Engineer: What is the starting design, and how does it sit on the PTS EIIA type-1 domain-containing protein from Lactiplantibacillus fabifermentans?

Target: MATITKLKIVAPVSGQLDLATADPTWMGVVITPANGNLVAPVTGRVVAAKQATASLTVQVAWGWTVTLRLCGLVQPLTSTDYELLVRVGQDVKVGQVLAALDLVALQHINPQIQLQVRVQATGTALTLNATPAYVRVDTLALTVQSV

Starting minibinder: MSAEELARLRDALGRRIYQRYKDELYEVLARVGPSPELFDSLVAFLMSEGYSFDEAENAADVFYEELAKQ

This is the structural model for those sequences.
């Protein structure tokens, strides 16, 4: 696994990207999804994939992870609502489809569902560069740098 | 430690926290109900017990996984 100081992250879904303003416990952005095919935001290895809570974590480099998590779920997801197409230990390439959401069904229950795109790096402070905007899946959404 | 080893350790810890607090987590469910606020309420409870945000989320993920089996 490589060591890095800068990371480019593509949008895992199309939608409105906003800065995460209400929760100081993680670094990243939120996207209000417009489509249900989640793609890998980075090239790396899947280290967590949780069906019931729609949480996926990809390790990009030594000590660096990117996590995708749906927030606003009313109840645990089943494979009908959220189908994982990858599993822990699998290598993925940026833009590769990781999961399929029945977004219409989920938004019918809660129209305020958002996808969190979180970046975590062990032992270093991070600077996040992102601008609120509508983003298209598999296009550059944000960059993160170690200080 | 490899990414796979780290993932296994995180899962094992999340399952232990879940088992230790299972009754209290079900009490949160009884109070809050199935709602958009449930997951965050579980995390908040576990953090009030002294766990980190990551540890609390892992255990809440296990709780949801167990609910999905029912």
């Amino acid at each position: 696994m490589a060591t890095i100081t800068k990371l480019k992250i593509v949008a895992p879904v199309s939608g409105q990207l906003d800065l995460a303003t209400a929760d100081p416990t993680w670094m990243g952005v939120v996207i209000t999804p417009a489509n249900g095919n989640l793609v890998a935001p980075v090239t790396g290895r899947v280290v967590a994939a949780k069906q019931a809570t729609a949480s996926l974590t990809v390790q990009v480099a030594w000590g660096w992870t990117v996590t995708l998590r749906l927030c606003g779920l009313v109840q645990p997801l089943t494979s009908t609502d959220y189908e994982l197409l990858v599993r822990v230990g699998q290598d993925v390439k940026v833009g590769q489809v990781l999961a399929a959401l029945d977004l219409v069904a989920l938004q019918h229950i809660n129209p305020q569902i958002q996808l969190q795109v979180r970046v975590q790096a062990t032992g270093t402070a991070l600077t996040l560069n992102a601008t609120p905007a509508y983003v298209r899946v598999d296009t550059l959404a944000l960059t993160v740098q170690s200080v | 430690m490899s990414a796979e080893e780290l993932a296994r350790l995180r899962d094992a810890l999340g399952r232990r926290i879940y088992q230790r607090y299972k009754d209290e987590l079900y009490e949160v469910l009884a109070r809050v109900g199935p709602s958009p606020e449930l997951f965050d309420s579980l995390v908040a409870f576990l953090m009030s017990e002294g766990y980190s945000f990551d540890e609390a989320e892992n255990a809440a993920d296990v709780f949801y996984e167990e609910l999905a089996k029912q």

Analyst: All structures and binding outcomes here are model predictions, not measurements. The binder leans mainly on helix 3, where Phe53 packs against the target's Thr25, Trp26 and Arg118, and Glu57 forms salt bridges to Arg69 and Arg118. Further along, Asp61 also pairs with Arg69, while Tyr64 and Leu67 cover the target's Pro76. Helix 1, helix 2 and the loop between them add further contacts.

Engineer: The first trial is M1Y/E4K. How does it fare?

Analyst: It underperforms the baseline in silico. The binder's Met1 grazes the target's Trp62, and Glu4 rests on Gly89. With a ring added and a charge reversed, the variant cannot be placed reliably, and either mutation could be responsible.

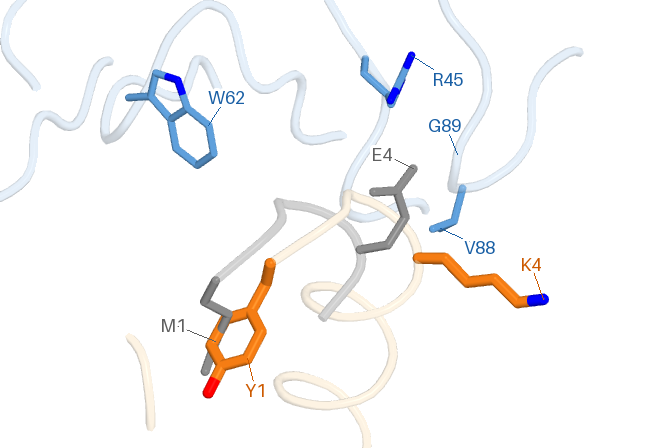
E4K and M1Y near the target's Arg45, Trp62, Val88 and Gly89, with old side chains gray, new ones orange and target residues blue. Each close-up shows one of several predicted models, with close polar atoms joined by dashes; the discussion ignores those that don't recur across predictions.

Engineer: What about S35N/D61I/Y64F/E65D?

Analyst: That underperforms badly in silico, with no dependable pose. Isoleucine cannot reproduce Asp61's salt bridge to the target's Arg69 or its hydrogen bond to Thr53, and Tyr64 loses its hydroxyl. The lost charge is a plausible cause, but it is not isolated.

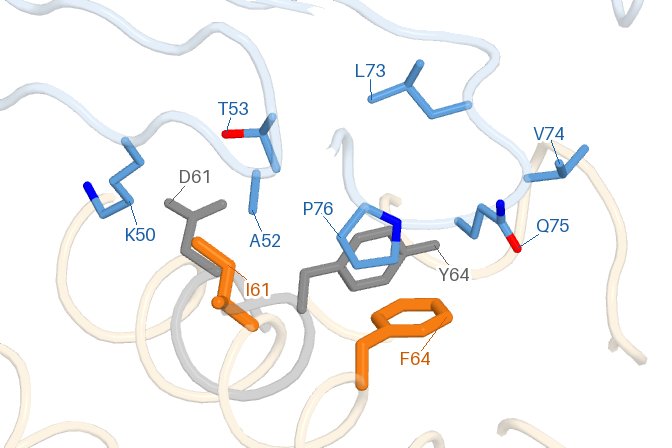
D61I and Y64F beside the target's Lys50, Thr53, Gln75 and Pro76.

Engineer: And A3G/P34R/S35G/A68V?

Analyst: In silico, it underperforms by a wide margin. Ala3 packs on the target's Val47 and Ser35 makes a backbone hydrogen bond to Val74, while Pro34 and Ala68 only brush the surface. Adding glycines and removing a proline may loosen the binder, though no clear pose emerges to show it.

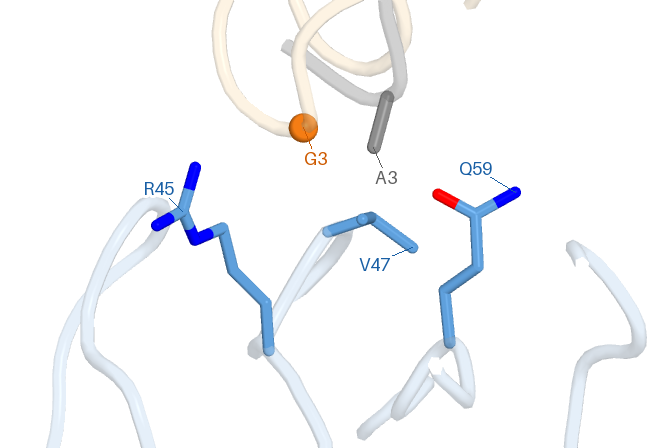
A3G near the target's Arg45, Val47 and Gln59.

Engineer: What does L67F do alone?

Analyst: It underperforms sharply in silico. Leu67, late in helix 3, packs on the target's Pro76. Phenylalanine is also hydrophobic, yet the pose becomes uncertain, suggesting that a broad, rigid ring fits this spot poorly.

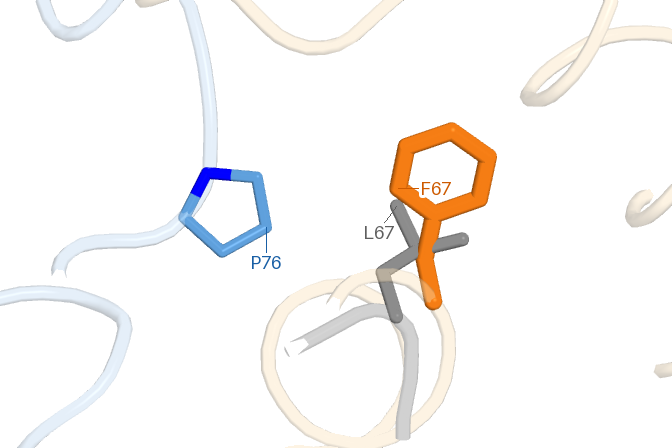
L67F overlaid on the baseline pose, beside the target's Pro76.

Engineer: How about P36R?

Analyst: The variant heavily underperforms in silico and has no trustworthy placement. Pro36 sits in a binder loop against the target's Gly72 and Val74. Its compact ring probably supplies both a close fit and a restrained backbone, which long, charged arginine would not.

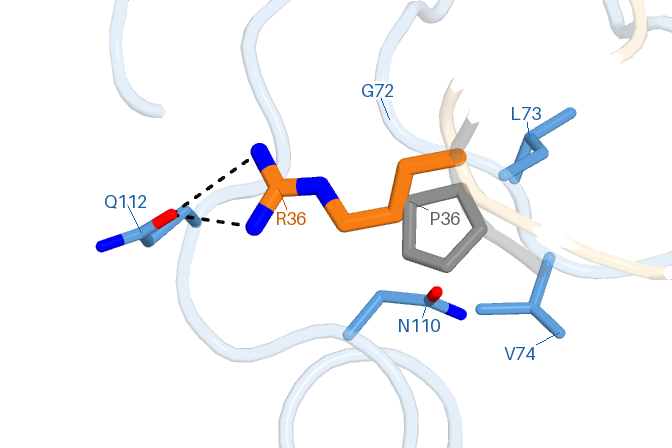
P36R near the target's Gly72, Val74 and Asn110.

Engineer: Where does S35T/F53S land?

Analyst: It underperforms in silico, without a settled pose. Serine is too small to replace Phe53's packing on the target's Thr25, Trp26 and Arg118. Threonine at 35 is the milder change, so I suspect the missing ring, although this pair cannot separate them.

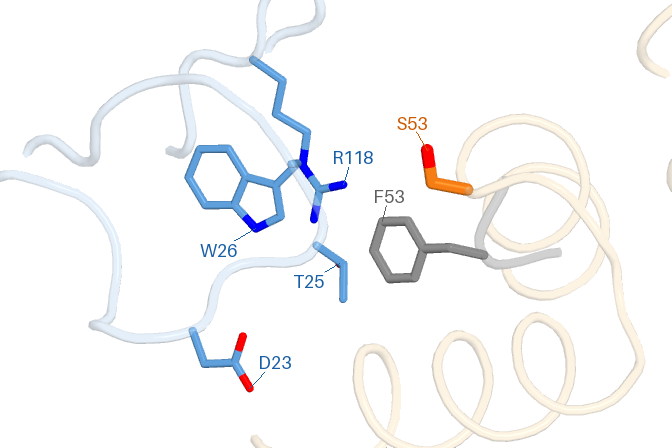
F53S facing the target's Thr25, Trp26 and Arg118.

Engineer: Next is E4D/P36K/F39W/D61L.

Analyst: This set underperforms severely in silico, and its position is unresolved. All the mutations alter contact residues. Notably, Phe39 in helix 2 grows bulkier where it packs on the target's Thr53 and Arg69, and Asp61 loses its charge beside those same residues. Crowding and lost pairing could both contribute.

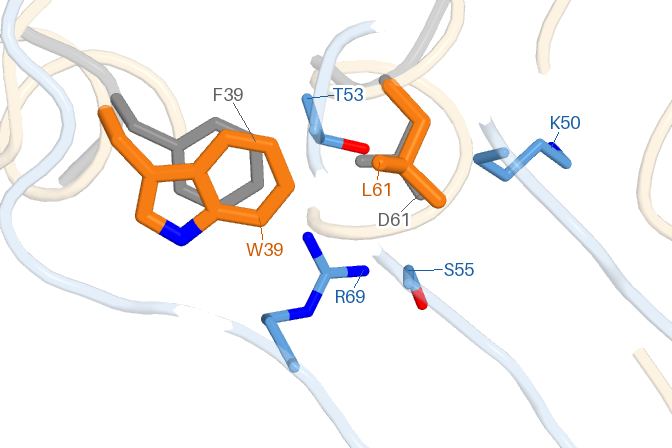
D61L and F39W superimposed on the baseline pose, with the target's Lys50, Thr53 and Arg69.

Engineer: What happens with A3D/E4R/E57D/E65D?

Analyst: It greatly underperforms in silico. A charge replaces Ala3 against the target's nonpolar Val47, and position 4 turns positive. Aspartate at 57 stays acidic but may be too short to bridge Arg69 and Arg118. Without a credible pose, these remain possibilities.

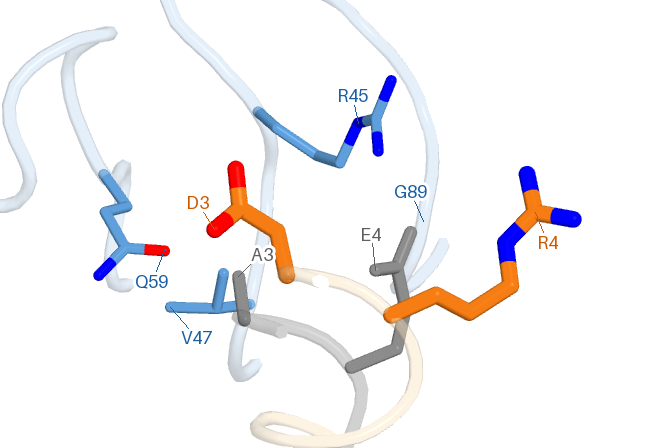
A3D and E4R near the target's Arg45, Val47 and Gly89.

Engineer: And Y64R by itself?

Analyst: Arginine there underperforms by a long way in silico, with no firm placement. Tyr64 packs against the target's Thr53, Gln75 and Pro76. A flexible, charged chain probably cannot reproduce the ring's broad contact.

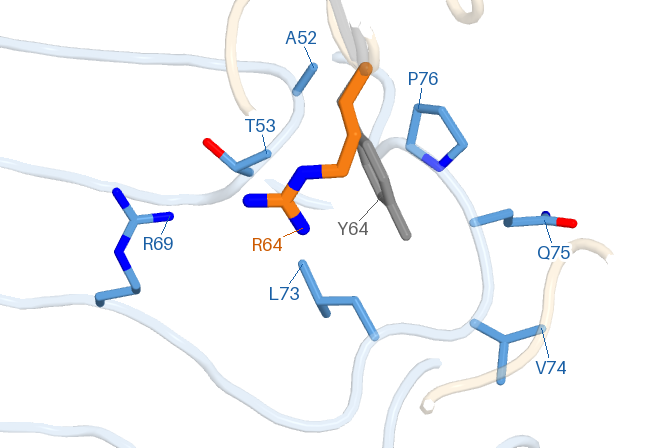
Y64R laid onto the baseline pose, among the target's Thr53, Arg69, Gln75 and Pro76.

Engineer: How does E4Q/P34E/S35Q/E57K compare?

Analyst: In silico it underperforms drastically, and the model cannot settle on a pose. E57K puts a positive charge where glutamate pairs with the target's Arg69 and Arg118. Repulsion is a reasonable inference, though the helix 1 and loop mutations may also matter.

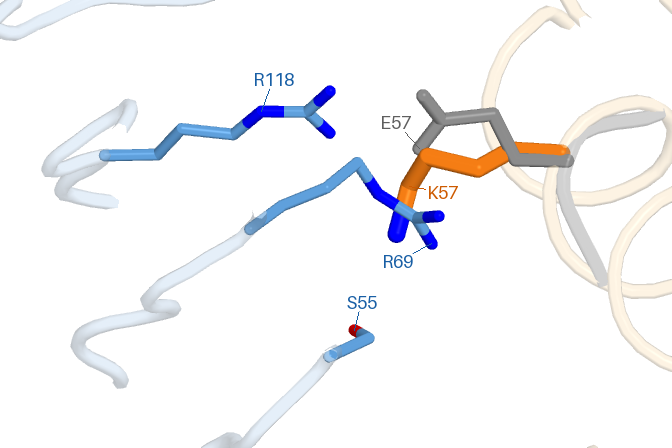
E57K overlaid on the baseline pose, near the target's Arg69 and Arg118.

Engineer: What about Y64V?

Analyst: Valine underperforms in silico, though less severely than arginine, and its pose is also uncertain. It is nonpolar but probably too short to span the target's Thr53 and Pro76 as tyrosine does. Hydrophobicity alone seems insufficient here.

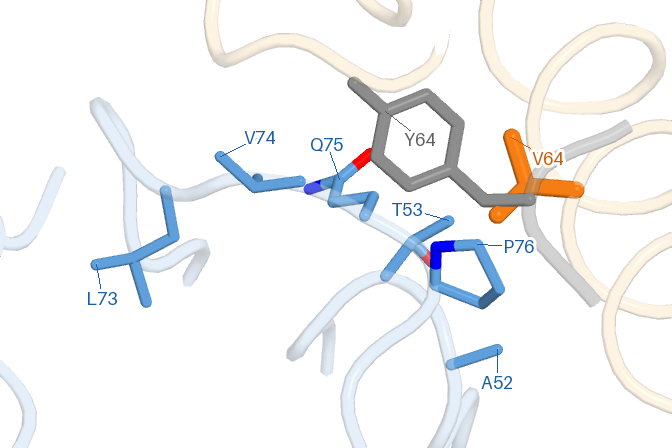
Y64V beside the target's Thr53, Gln75 and Pro76.

Engineer: And S35V/D61Y?

Analyst: The pair underperforms considerably in silico, leaving no reliable pose. Tyrosine puts a large neutral ring where Asp61 fits against the target's Lys50, Thr53 and Arg69. That forfeits the salt bridge, though valine in the binder's loop could share the blame.

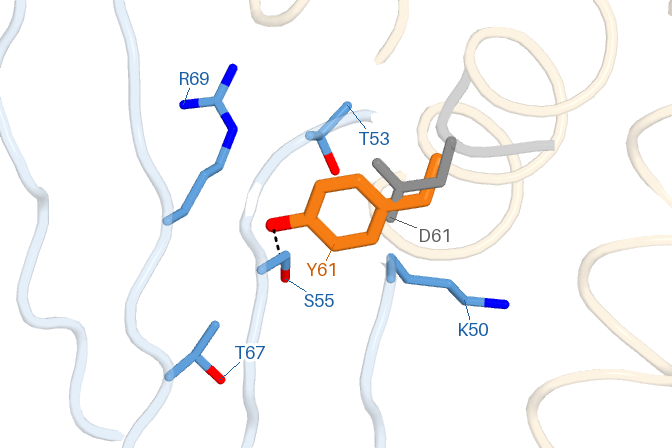
D61Y among the target's Lys50, Thr53 and Arg69.

Engineer: What comes of A3L/E4Q/S35D/E57R?

Analyst: It underperforms steeply in silico and cannot be placed with confidence. Arginine replaces Glu57 opposite the target's Arg69 and Arg118, so like charges may repel again. The accompanying mutations prevent a firm attribution.

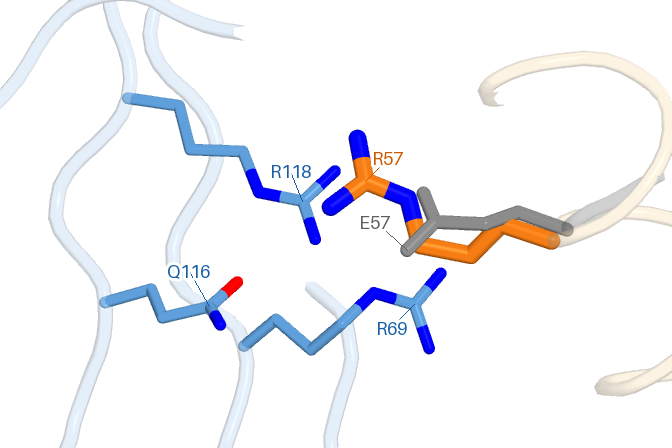
E57R superimposed on the baseline pose, near the target's Arg69, Gln116 and Arg118.

Engineer: How does L9E/P34R/S35T/S52T do?

Analyst: It outperforms by a wide margin in silico and becomes the baseline. Arg34 lightly touches the target's Val74, Gln75 and Pro76, where proline only grazes Val74. Thr35 brushes Leu73 and Val74 without serine's backbone hydrogen bond, and the binder's Ala68 now packs on Pro76. Positions 9 and 52 have no stable target contact before or after.

These small shifts hardly explain so large a gain, and no mutation can be singled out. P34R and S35T both appear in earlier losing sets, so a losing combination does not rule out each of its members.

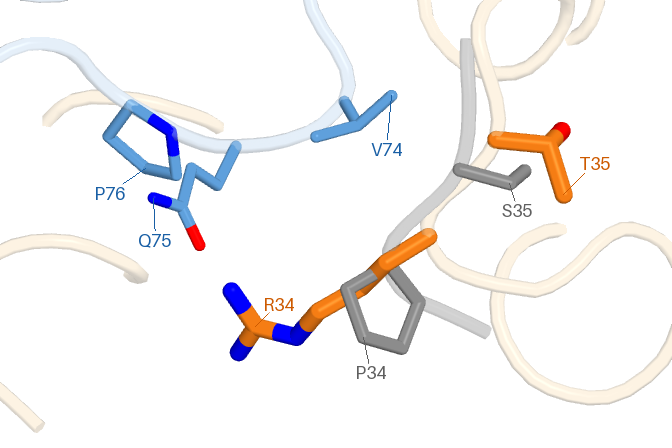
S35T and P34R alongside the target's Val74, Gln75 and Pro76.

Engineer: On that baseline, what does D61L do?

Analyst: It underperforms dramatically in silico, with no convincing pose. Leucine is similar in size to aspartate but can neither pair with the target's Arg69 nor hydrogen-bond to Thr53. This isolates position 61 and suggests its polar chemistry matters, consistent with the earlier sets that replace it.

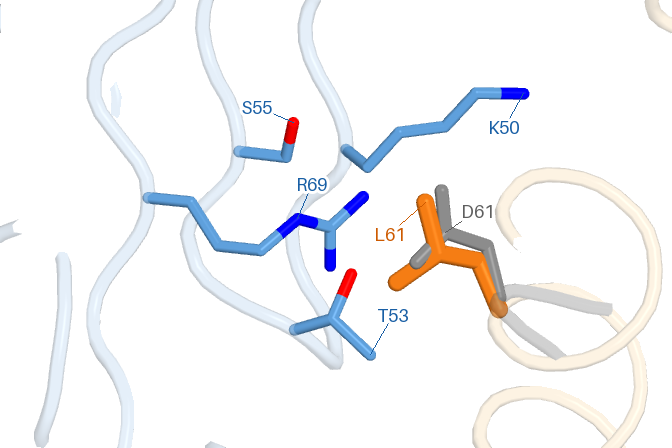
D61L laid onto the baseline pose, with the target's Lys50, Thr53 and Arg69.

Engineer: What about R34Y/F39L/D54E/L67F?

Analyst: In silico, that strongly underperforms, and the placement is unclear. It replaces the lightly touching Arg34, removes Phe39's ring and lengthens Asp54, which hydrogen-bonds to the target's Gln120 in the baseline. L67F, already costly alone, may account for part of the drop.

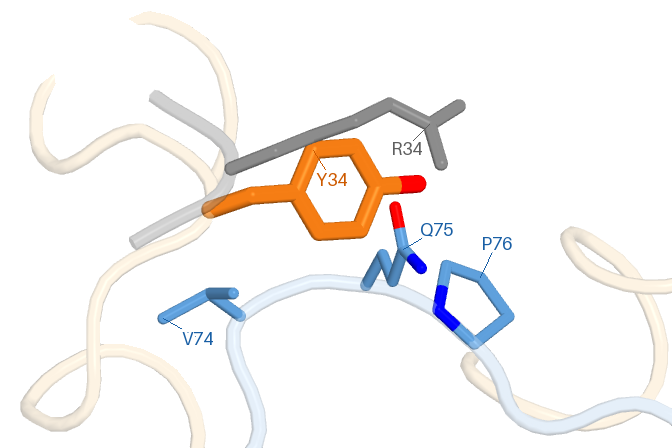
R34Y near the target's Val74, Gln75 and Pro76.

Engineer: And G14A?

Analyst: Alanine outperforms in silico and is carried forward. Neither residue at this helix 1 position holds a target contact. Elsewhere, the target's Lys50 trades its salt bridge with the binder's Asp11 for one with Asp61. Alanine favors helices more than glycine does, so a steadier helix is a plausible explanation.

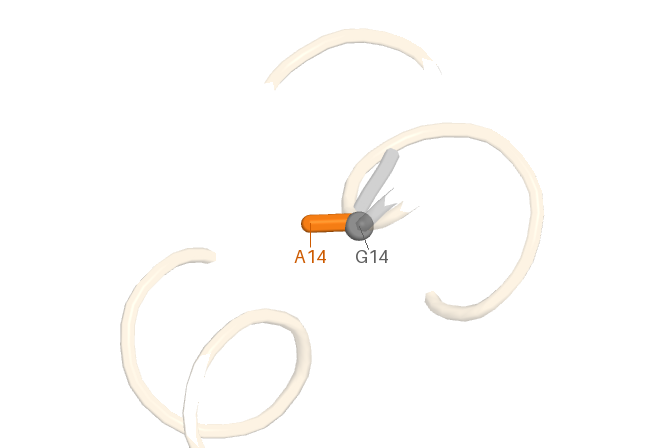
G14A, with no target residue close enough to draw.

Engineer: How does E49K/A59V fare?

Analyst: The pair outperforms the baseline in silico and is kept. Position 49 in helix 2 and position 59 in helix 3 make no lasting target contact in either design, so contacts do not explain the gain. Altered surface charge or internal packing might.

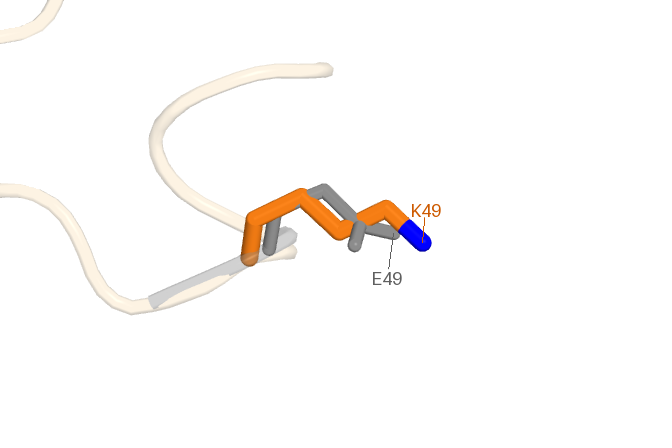
E49K, with no target residue near enough to be shown.

Engineer: Which design is best overall?

Analyst: The one carrying L9E/G14A/P34R/S35T/E49K/S52T/A59V. It far outperforms the start in silico, and its interface is predicted with confidence.

Final minibinder: MSAEELARERDALARRIYQRYKDELYEVLARVGRTPELFDSLVAFLMSKGYTFDEAENVADVFYEELAKQ

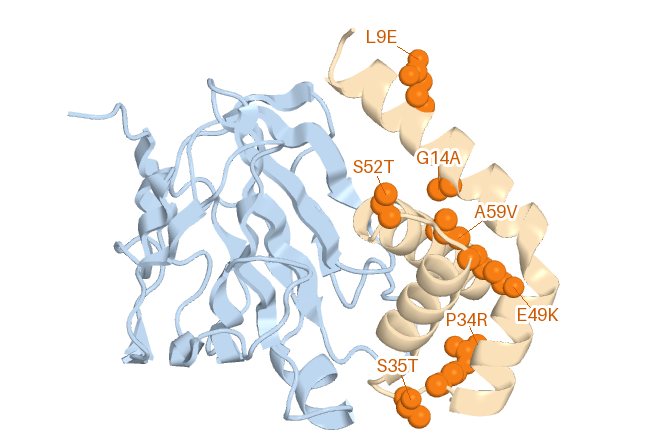
The final complex, with the target pale blue, the binder pale orange and side chains that differ from the start as orange spheres.

Engineer: So what does this target want from a binder?

Analyst: The predictions favor acidic side chains facing its basic patch: the binder's Glu57 against Arg69 and Arg118, and Asp61 against Lys50, Arg69 and Thr53. Around these, they favor aromatic packing, with Phe53 on the target's Trp26, Phe39 on Thr53 and Arg69, and Tyr64 across Thr53, Gln75 and Pro76. Compact Pro36 suits the target's Gly72 and Val74, while Leu67 and Ala68 suit Pro76. At the edges, Asp54 hydrogen-bonds to the target's Gln120, Arg10 does so to Val47's backbone, and Glu4 and Ala7 rest on Val88.

Single mutations argue against arginine at 36 or 64, valine at 64, leucine at 61 and phenylalanine at 67. Positive charge at 57 and a small residue at 53 also look unfavorable, though only in combinations. The predicted gains come from keeping the central contacts and changing residues at the rim or away from the target.